# Side-chain substitutions in a minibinder against a putative nickel-responsive regulator

A protein surface rich in polar groups poses a problem of exchange: a binder must displace the water around those groups and offer contacts good enough to repay the loss. The site studied here, on a putative bacterial nickel-responsive regulator, combined a histidine-bearing helix with a β-strand of mixed polar and nonpolar residues. All structures and outcomes were computed from models of the interface rather than measured.

Target sequence: MERLTISLDSDLAQQFDEYLKAQGYSNRSEGMRDLIREKLEQQSIQKQQEELKSDANCIGSITYIYDHQERELASKLAKVQHDHHNIAISSLRIPLDHHHCMETIMLNGQTSKVRAFCNEIIAKPGIRHGKAYLVPVEVKHSKHEGQDHIHNTPQN

Starting design, an 86-residue minibinder: GPRRREVKTVPLEYEPEQMAQLYDDDALADEIRAELERDGLPPVGPPIILQRKADPDGDVIVLTFIYRDADGDELVYRRIARIRRR

Folding the sequences together gives this model.
């Protein structure tokens, strides 16, 4: 049995205690073990799906909030998109106020490369609330009048 | 409510070496604002929406920048950037 000590902000601790009461847990340790188990099970299922489709294409998006007035960060985000323009097919920036914007990038490419792109953005200092949503697709090639046509059909 | 008007669509050709310019949203926003001012369509402030879309072949990039004018209307500027092939 390993023992862990965790420090939480008082707001977060209170929300956690309210959750525990609502769910019927008798103590914090019982609730924490269940949360950890659920998260690890969720990640195991996701990893298994990724291993089955690691060479497949995916379609997706990554959304995040950052301070677009931070010129160094904004420049790094522009460079990442330019360097990966083959998978970062569309972007949308919506300024929210002087120091926040929400940006979404639409993605299409090999799952491993798309995931690496998303992880690079999420890990950048100053990126807040970064979330990626990826859907595996089947890539089909056809020719019509001498041109290749690529179809991305979602699986399931 | 505010109206949204497509006020300009500009096709331009770029050399491959210039492609990075199409990702510098802040420089583009300043350049486009100045163009709209010269056209008699002065925006109030920076763009409220900045969008970039690349075609699958990577040789066309469409920029859509939306500004607000003094009446609160939305001014839609579109640039169709074609990257020359070698």
């Amino acid at each position: 049995m390993e023992r862990l000590t965790i420090s939480l902000d008082s707001d977060l601790a209170q929300q956690f205690d309210e959750y525990l009461k609502a769910q019927g847990y008798s103590n914090r340790s019982e609730g924490m073990r269940d949360l950890i188990r659920e998260k690890l099970e969720q990640q195991s299922i996701q990893k298994q799906q990724e291993e089955l489709k690691s060479d497949a294409n995916c379609i997706g998006s990554i959304t995040y909030i950052y301070d677009h007035q931070e010129r160094e960060l904004a420049s790094k985000l522009a460079k990442v998109q330019h360097d990966h323009h083959n998978i970062a097919i569309s972007s949308l920036r919506i300024p929210l106020d002087h120091h926040h914007c929400m940006e979404t990038i639409m993605l299409n490419g090999q799952t491993s490369k798309v995931r690496a792109f998303c992880n690079e953005i999420i890990a950048k200092p100053g990126i807040r609330h970064g979330k990626a949503y990826l859907v595996p697709v089947e890539v089909k090639h056809s020719k019509h009048e001498g041109q290749d046509h690529i179809h991305n059909t979602p699986q399931n | 409510g505010p109206r949204r008007r497509e006020v300009k669509t500009v096709p331009l050709e770029y050399e491959p070496e210039q492609m990075a310019q199409l990702y510098d949203d802040d420089a583009l926003a300043d350049e486009i604002r100045a163009e709209l001012e010269r056209d008699g369509l002065p925006p109030v402030g920076p763009p409220i929406i900045l969008q970039r879309k690349a075609d699958p072949d990577g040789d066309v990039i469409v920029l859509t920048f939306i500004y607000r004018d003094a009446d609160g209307d939305e001014l839609v500027y579109r640039r169709i950037a074609r990257i020359r092939r070698r």

In the starting model, the binder's first helix rested on the target helix, with M19 against target H82 and H85, A20 against H82, and Y23 against Q81 and H82. Binder D26, in the second helix, formed a salt bridge with target R93. The binder's third strand paired with the target strand through backbone hydrogen bonds, joining L50 to R93, R52 to S91 and the following loop residue A54 to I89. Each trial was made on the best design so far, called the template, and compared with it.

## 1. R52A

What happened to predicted binding with R52A was that it dropped sharply. Binder R52 had hydrogen-bonded to target Q81 and S91 in addition to its backbone pairing, and the alanine variant could not be placed on the target with confidence. Since alanine can still form backbone bonds, the loss probably arose from removing the long polar side chain that linked the target's helix and strand. R52 was retained.

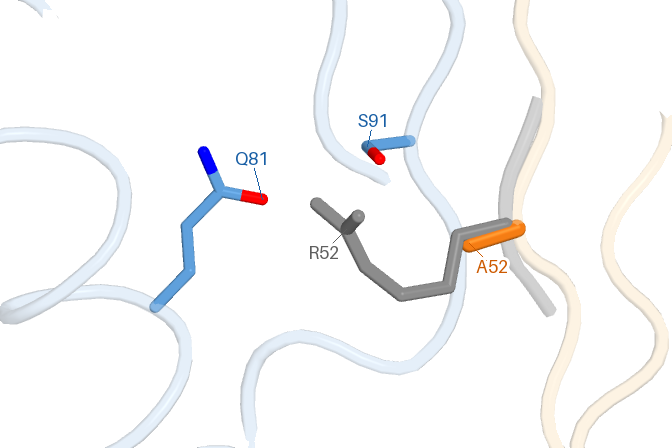
R52A near target Q81 and S91, with the old side chain in gray, the new one in orange and target residues in blue. Each close-up shows one of several predicted models, with close polar atoms joined by dashes; the text goes by what most predictions agree on, which may be fewer bonds.

## 2. M19I

When the binder carried M19I, its predicted affinity fell. Methionine had lain against both target H82 and H85, whereas isoleucine reached only H82. The shorter, β-branched side chain was presumably less able to span the two rings. A new salt bridge between binder D25 and target R93 did not compensate, and M19 stayed.

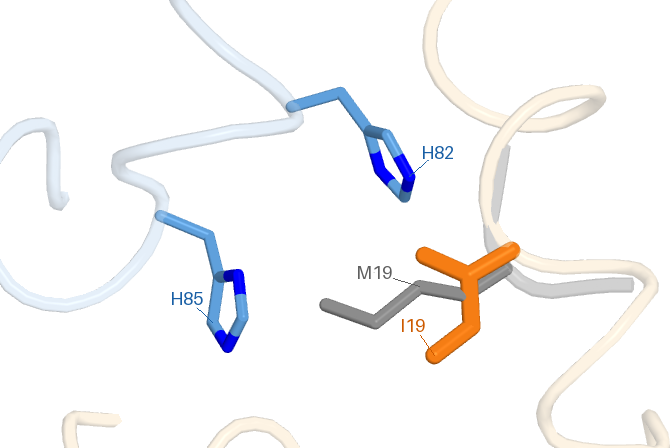
M19I beside target H82 and H85.

## 3. I49L

On introducing I49L, we saw essentially steady predicted binding. Isoleucine in the binder's third strand had only grazed the target from L92 to P95, while leucine packed against L92 and I94. This added nonpolar contact brought no clear benefit, so the template was unchanged.

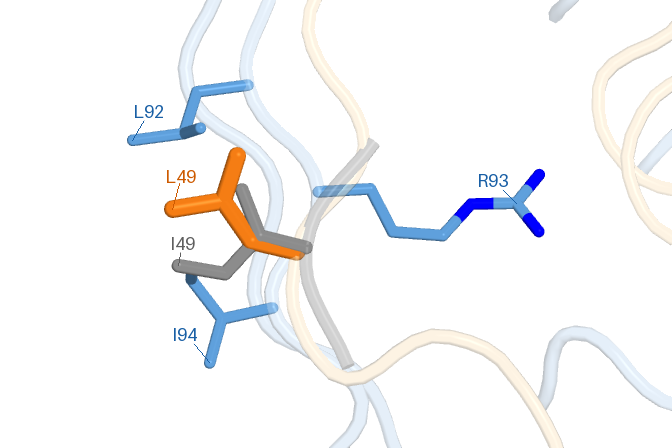
I49L with target L92, R93 and I94.

## 4. M19Q

With M19Q, predicted binding weakened greatly. The methionine had covered target H82 and H85, but the glutamine variant yielded no reliable model of the complex. Glutamine is about as long as methionine and ends in an amide that is costly to remove from water. Together with the isoleucine result, this suggested that the position needed both reach and nonpolar character. The substitution was discarded.

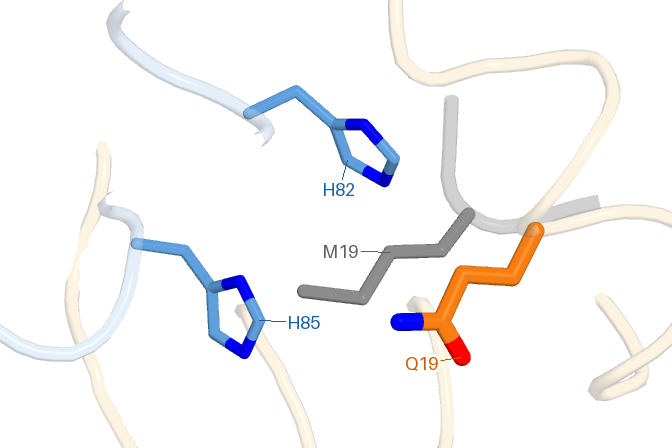
M19Q near target H82 and H85, with the variant laid onto the earlier design's pose.

## 5. Y23F+Q51T

Against the template, the Y23F+Q51T variant lost heavily on predicted affinity. Binder Y23 had packed against target Q81 and H82, and binder Q51 had lightly brushed S91 and L92. The variant's placement was too uncertain for new contacts to be assigned. Either the missing tyrosine hydroxyl or the shorter, branched threonine could have been responsible, and neither substitution was kept.

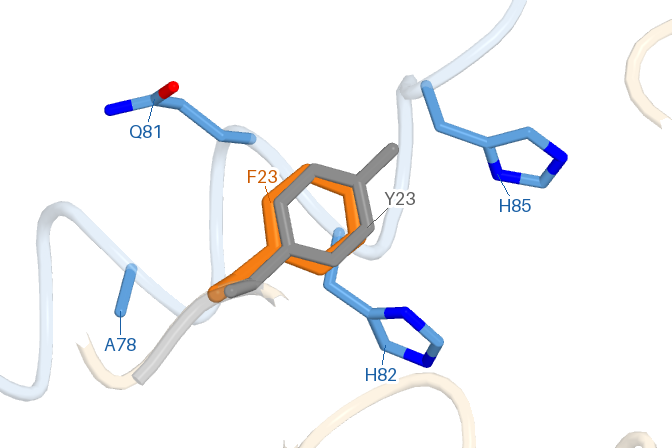
Y23F with target A78, Q81, H82 and H85.

## 6. A20L

The A20L variant's modelled engagement with the target likely intensified. Both alanine and leucine at this first-helix position touched target H82, so the gain involved no new partner. The larger aliphatic side chain may have covered the histidine ring more fully than a methyl group could. A20L entered the template.

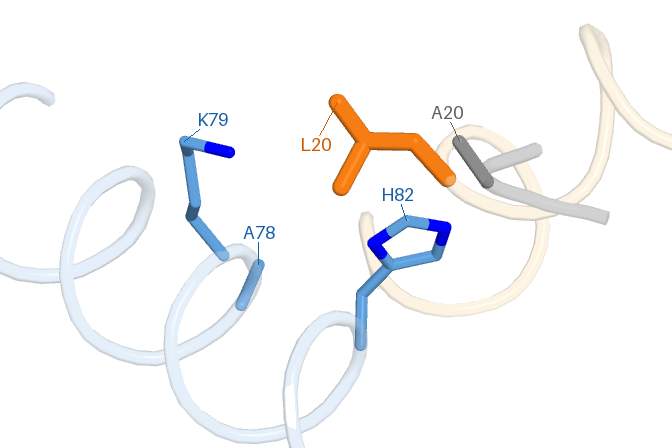
A20L with target A78, K79 and H82.

## 7. L50Q

What L50Q did to predicted binding was to lower it. Binder L50 had packed against target R93 and P95 while pairing with the R93 backbone. Glutamine preserved the pairing and the packing on R93, and even added a hydrogen bond to that residue, but it lost P95. A polar bond in competition with water was apparently poor payment for nonpolar contact with the proline ring. The template kept leucine.

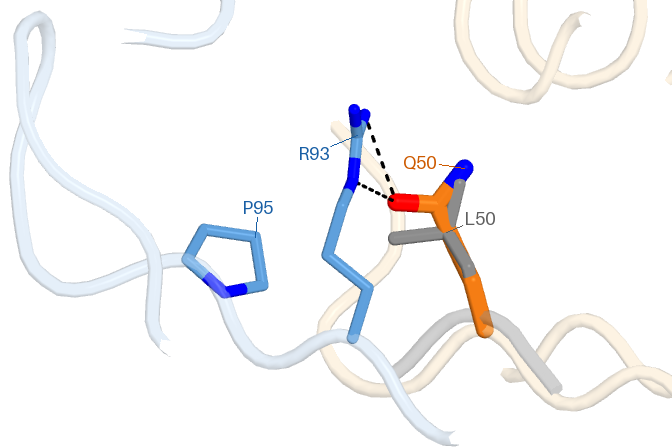
L50Q beside target R93 and P95.

## 8. L50Y

Once the binder carried L50Y, its predicted affinity rose. Like leucine, tyrosine paired with the backbone of target R93 and packed against R93 and P95, so the contacts alone did not explain the difference. A broad aromatic face may have suited the arginine and proline better, which would also fit the decline seen with glutamine. L50Y was carried forward alongside A20L.

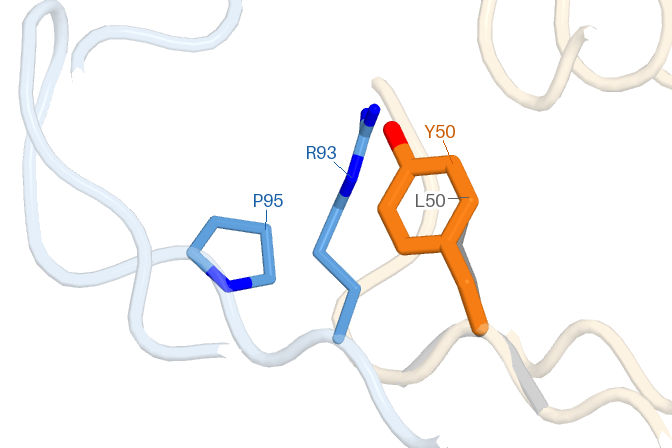
L50Y beside target R93 and P95.

## 9. I49M+G58L

When we introduced I49M+G58L, we saw little change in computed binding. Methionine at binder position 49 packed against target L92 and I94, where isoleucine had made only glancing contact with L92 and R93. In a binder loop, G58 had skimmed target H85, and its leucine replacement found no stable partner. The result echoed I49L, although small opposing effects could not be excluded. Neither substitution was adopted.

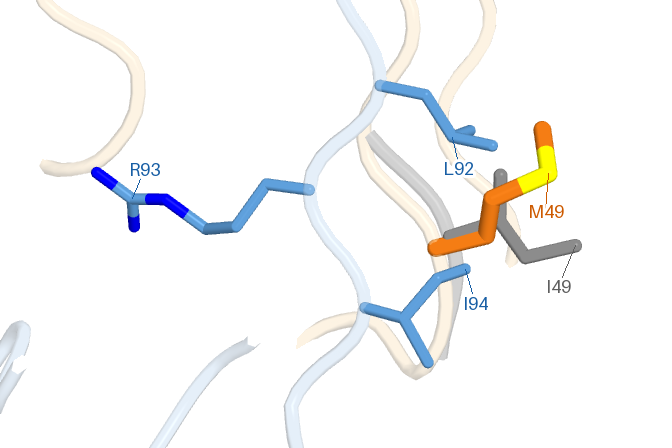
I49M with target L92, R93 and I94.

## 10. P11E+D25Y

With P11E+D25Y, predicted binding improved. Binder position 11, in the second strand, had no lasting target contact as either proline or glutamate. In the second helix, D25 had formed a salt bridge with target R93 but also lay near the like-charged E103. Tyrosine removed that charge, packed against R93 and hydrogen-bonded to target S91.

The surrounding interface also changed. Binder L20 gained contact with target A78, and binder D26 packed against and hydrogen-bonded to target H68. The strand pairing slipped by one residue: binder I49 took over the backbone bond to R93, while Y50 left R93 and P95 to lie against S90 and L92. D25Y was the more plausible cause, but it was not tested without P11E. Both joined the template.

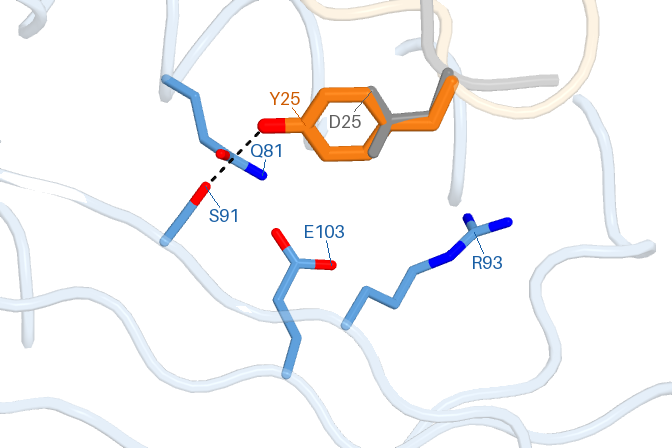
D25Y with target Q81, S91, R93 and E103.

## 11. Y25H

Compared with the template, the Y25H variant lost badly on predicted affinity. Binder Y25 had bonded to target S91 and packed against R93, whereas histidine scarcely reached either. The L20 contact with target A78 and the D26 contacts with target H68 disappeared, and binder Y50 returned to R93 and P95. This single substitution showed that tyrosine mattered in this template, probably because its longer ring system could lie along the arginine while delivering a hydroxyl to the serine. Y25 was retained.

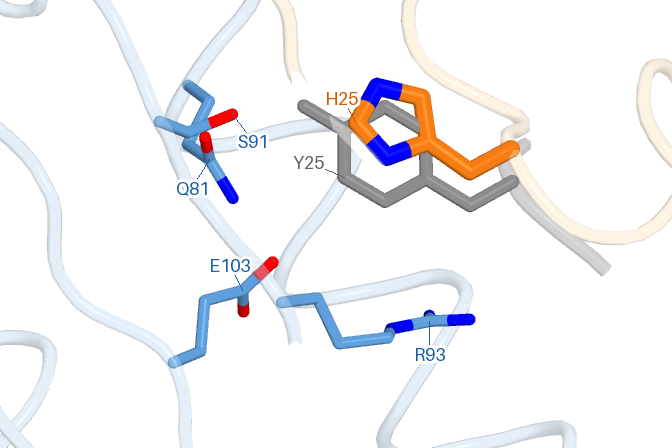
Y25H with target Q81, S91, R93 and E103.

## 12. L20F+D26E

The L20F+D26E variant's modelled engagement with the target likely faded. Phenylalanine at binder position 20 still met target H82 but lost leucine's contact with A78. Glutamate at position 26 kept the salt bridge to target R93 and the packing against H68, yet lacked aspartate's hydrogen bond to H68. Each larger side chain may have fitted less precisely, though their effects could not be separated. The template was unchanged.

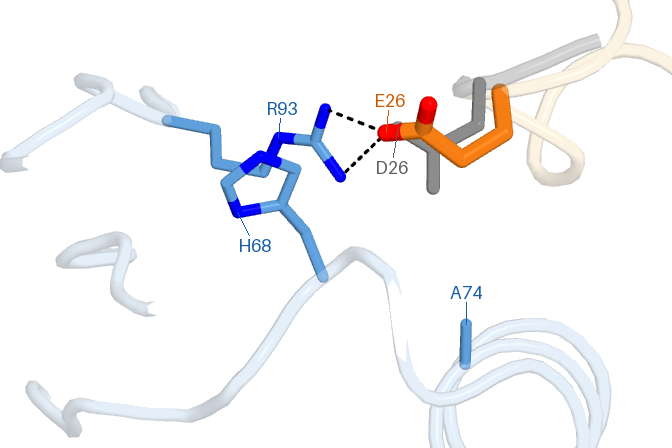
D26E with target H68, A74 and R93.

## 13. M19K+L20K

What happened to predicted binding under M19K+L20K was a steep decline. Binder M19 and L20 had together covered target A78, H82 and H85, but K19 only grazed H82 and K20 made no stable contact. The binder shifted, with Y23 leaving target A78 and Q81, and Y25 no longer packing on R93. New contacts, including a hydrogen bond from binder Y23 to H82 and a salt bridge from binder D30 to target R71, did not make up the deficit. The charged side chains presumably favored water over the target helix, and both were discarded.

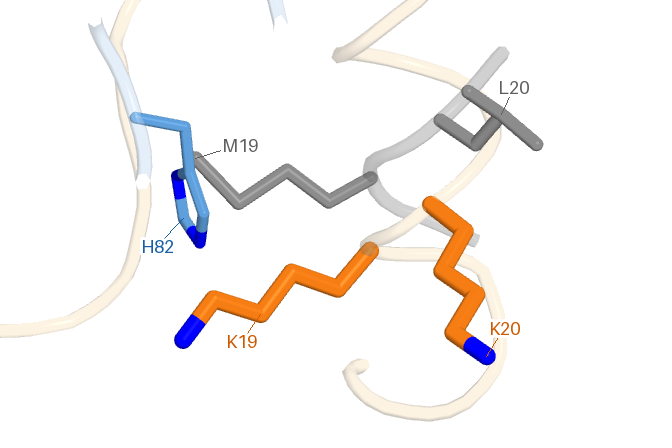
M19K+L20K near target H82, with the old binder laid onto the new pose.

## 14. I49Q

When the binder carried I49Q, its predicted affinity held roughly steady. Binder I49 had paired with and packed against target R93, whereas glutamine lay against L92 and I94 and binder Y50 resumed the pairing with R93. Binder Y25 gained a hydrogen bond to the S91 backbone, while L20 lost target A78 and D26 lost target H68. These exchanges apparently balanced, suggesting that a neutral polar residue was tolerated here. I49 remained in the template.

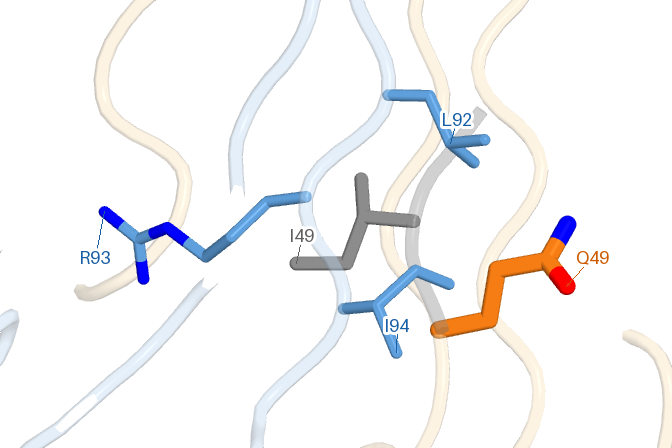
I49Q with target L92, R93 and I94.

## 15. I49D

On introducing I49D, we saw much looser predicted binding. Aspartate gave up isoleucine's backbone bond and packing with target R93 and made only marginal contact from L92 to I94. Binder Y50 again paired with R93 and binder R52 bonded to target Q81, but Y50 left S90 and L92, and binder P46 lost target P95. Because leucine, methionine and glutamine had all been tolerated, the likely problem was a short, charged side chain beside nonpolar residues, perhaps compounded by aspartate's low propensity for strands. The substitution was not kept.

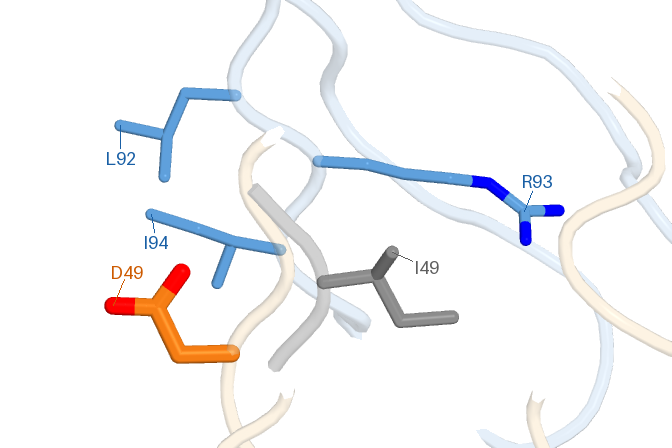
I49D with target L92, R93 and I94, with the old binder laid onto the new pose.

## The resulting design

The best design was that of trial 10, carrying P11E+A20L+D25Y+L50Y. Its interface was modelled with confidence, and its predicted binding was far better than that of the starting design.

Final sequence: GPRRREVKTVELEYEPEQMLQLYDYDALADEIRAELERDGLPPVGPPIIYQRKADPDGDVIVLTFIYRDADGDELVYRRIARIRRR

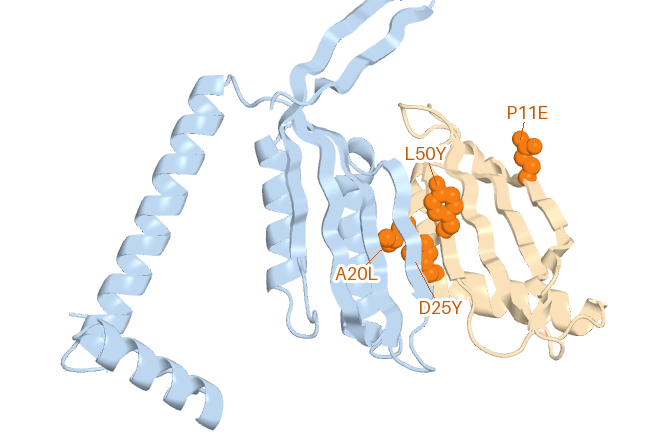
The final complex, with the target in pale blue, the binder in pale orange and the side chains that differ from the start as orange spheres.

## What the target wanted from a binder

At the target helix, the predictions favored uncharged packing over A78, Q81, H82 and H85. This came from a long, flexible, nonpolar methionine at binder position 19 and a leucine at 20, with Y23 alongside. Around target R93, they favored tyrosine at 25, which also reached S91, and the design retained aspartate at 26, which joined R93 to H68.

Along the target strand, the favored design paired binder I49, Q51 and K53 with the backbone of R93, S91 and I89. K53 also bonded to the backbone of target H85, N86 and A88, and binder P46 rested on P95. Tyrosine was preferred at position 50 and arginine over alanine at 52, although both were tested before the pairing shifted. Position 49 accepted several uncharged side chains.

The predictions disfavored branched or polar replacements at 19, lysines at 19 and 20 together, histidine at 25, glutamine at 50 and aspartate at 49. Y23F+Q51T and L20F+D26E were disfavored as pairs. New hydrogen bonds and salt bridges generally failed to repay lost packing against the target's histidines, arginine and proline.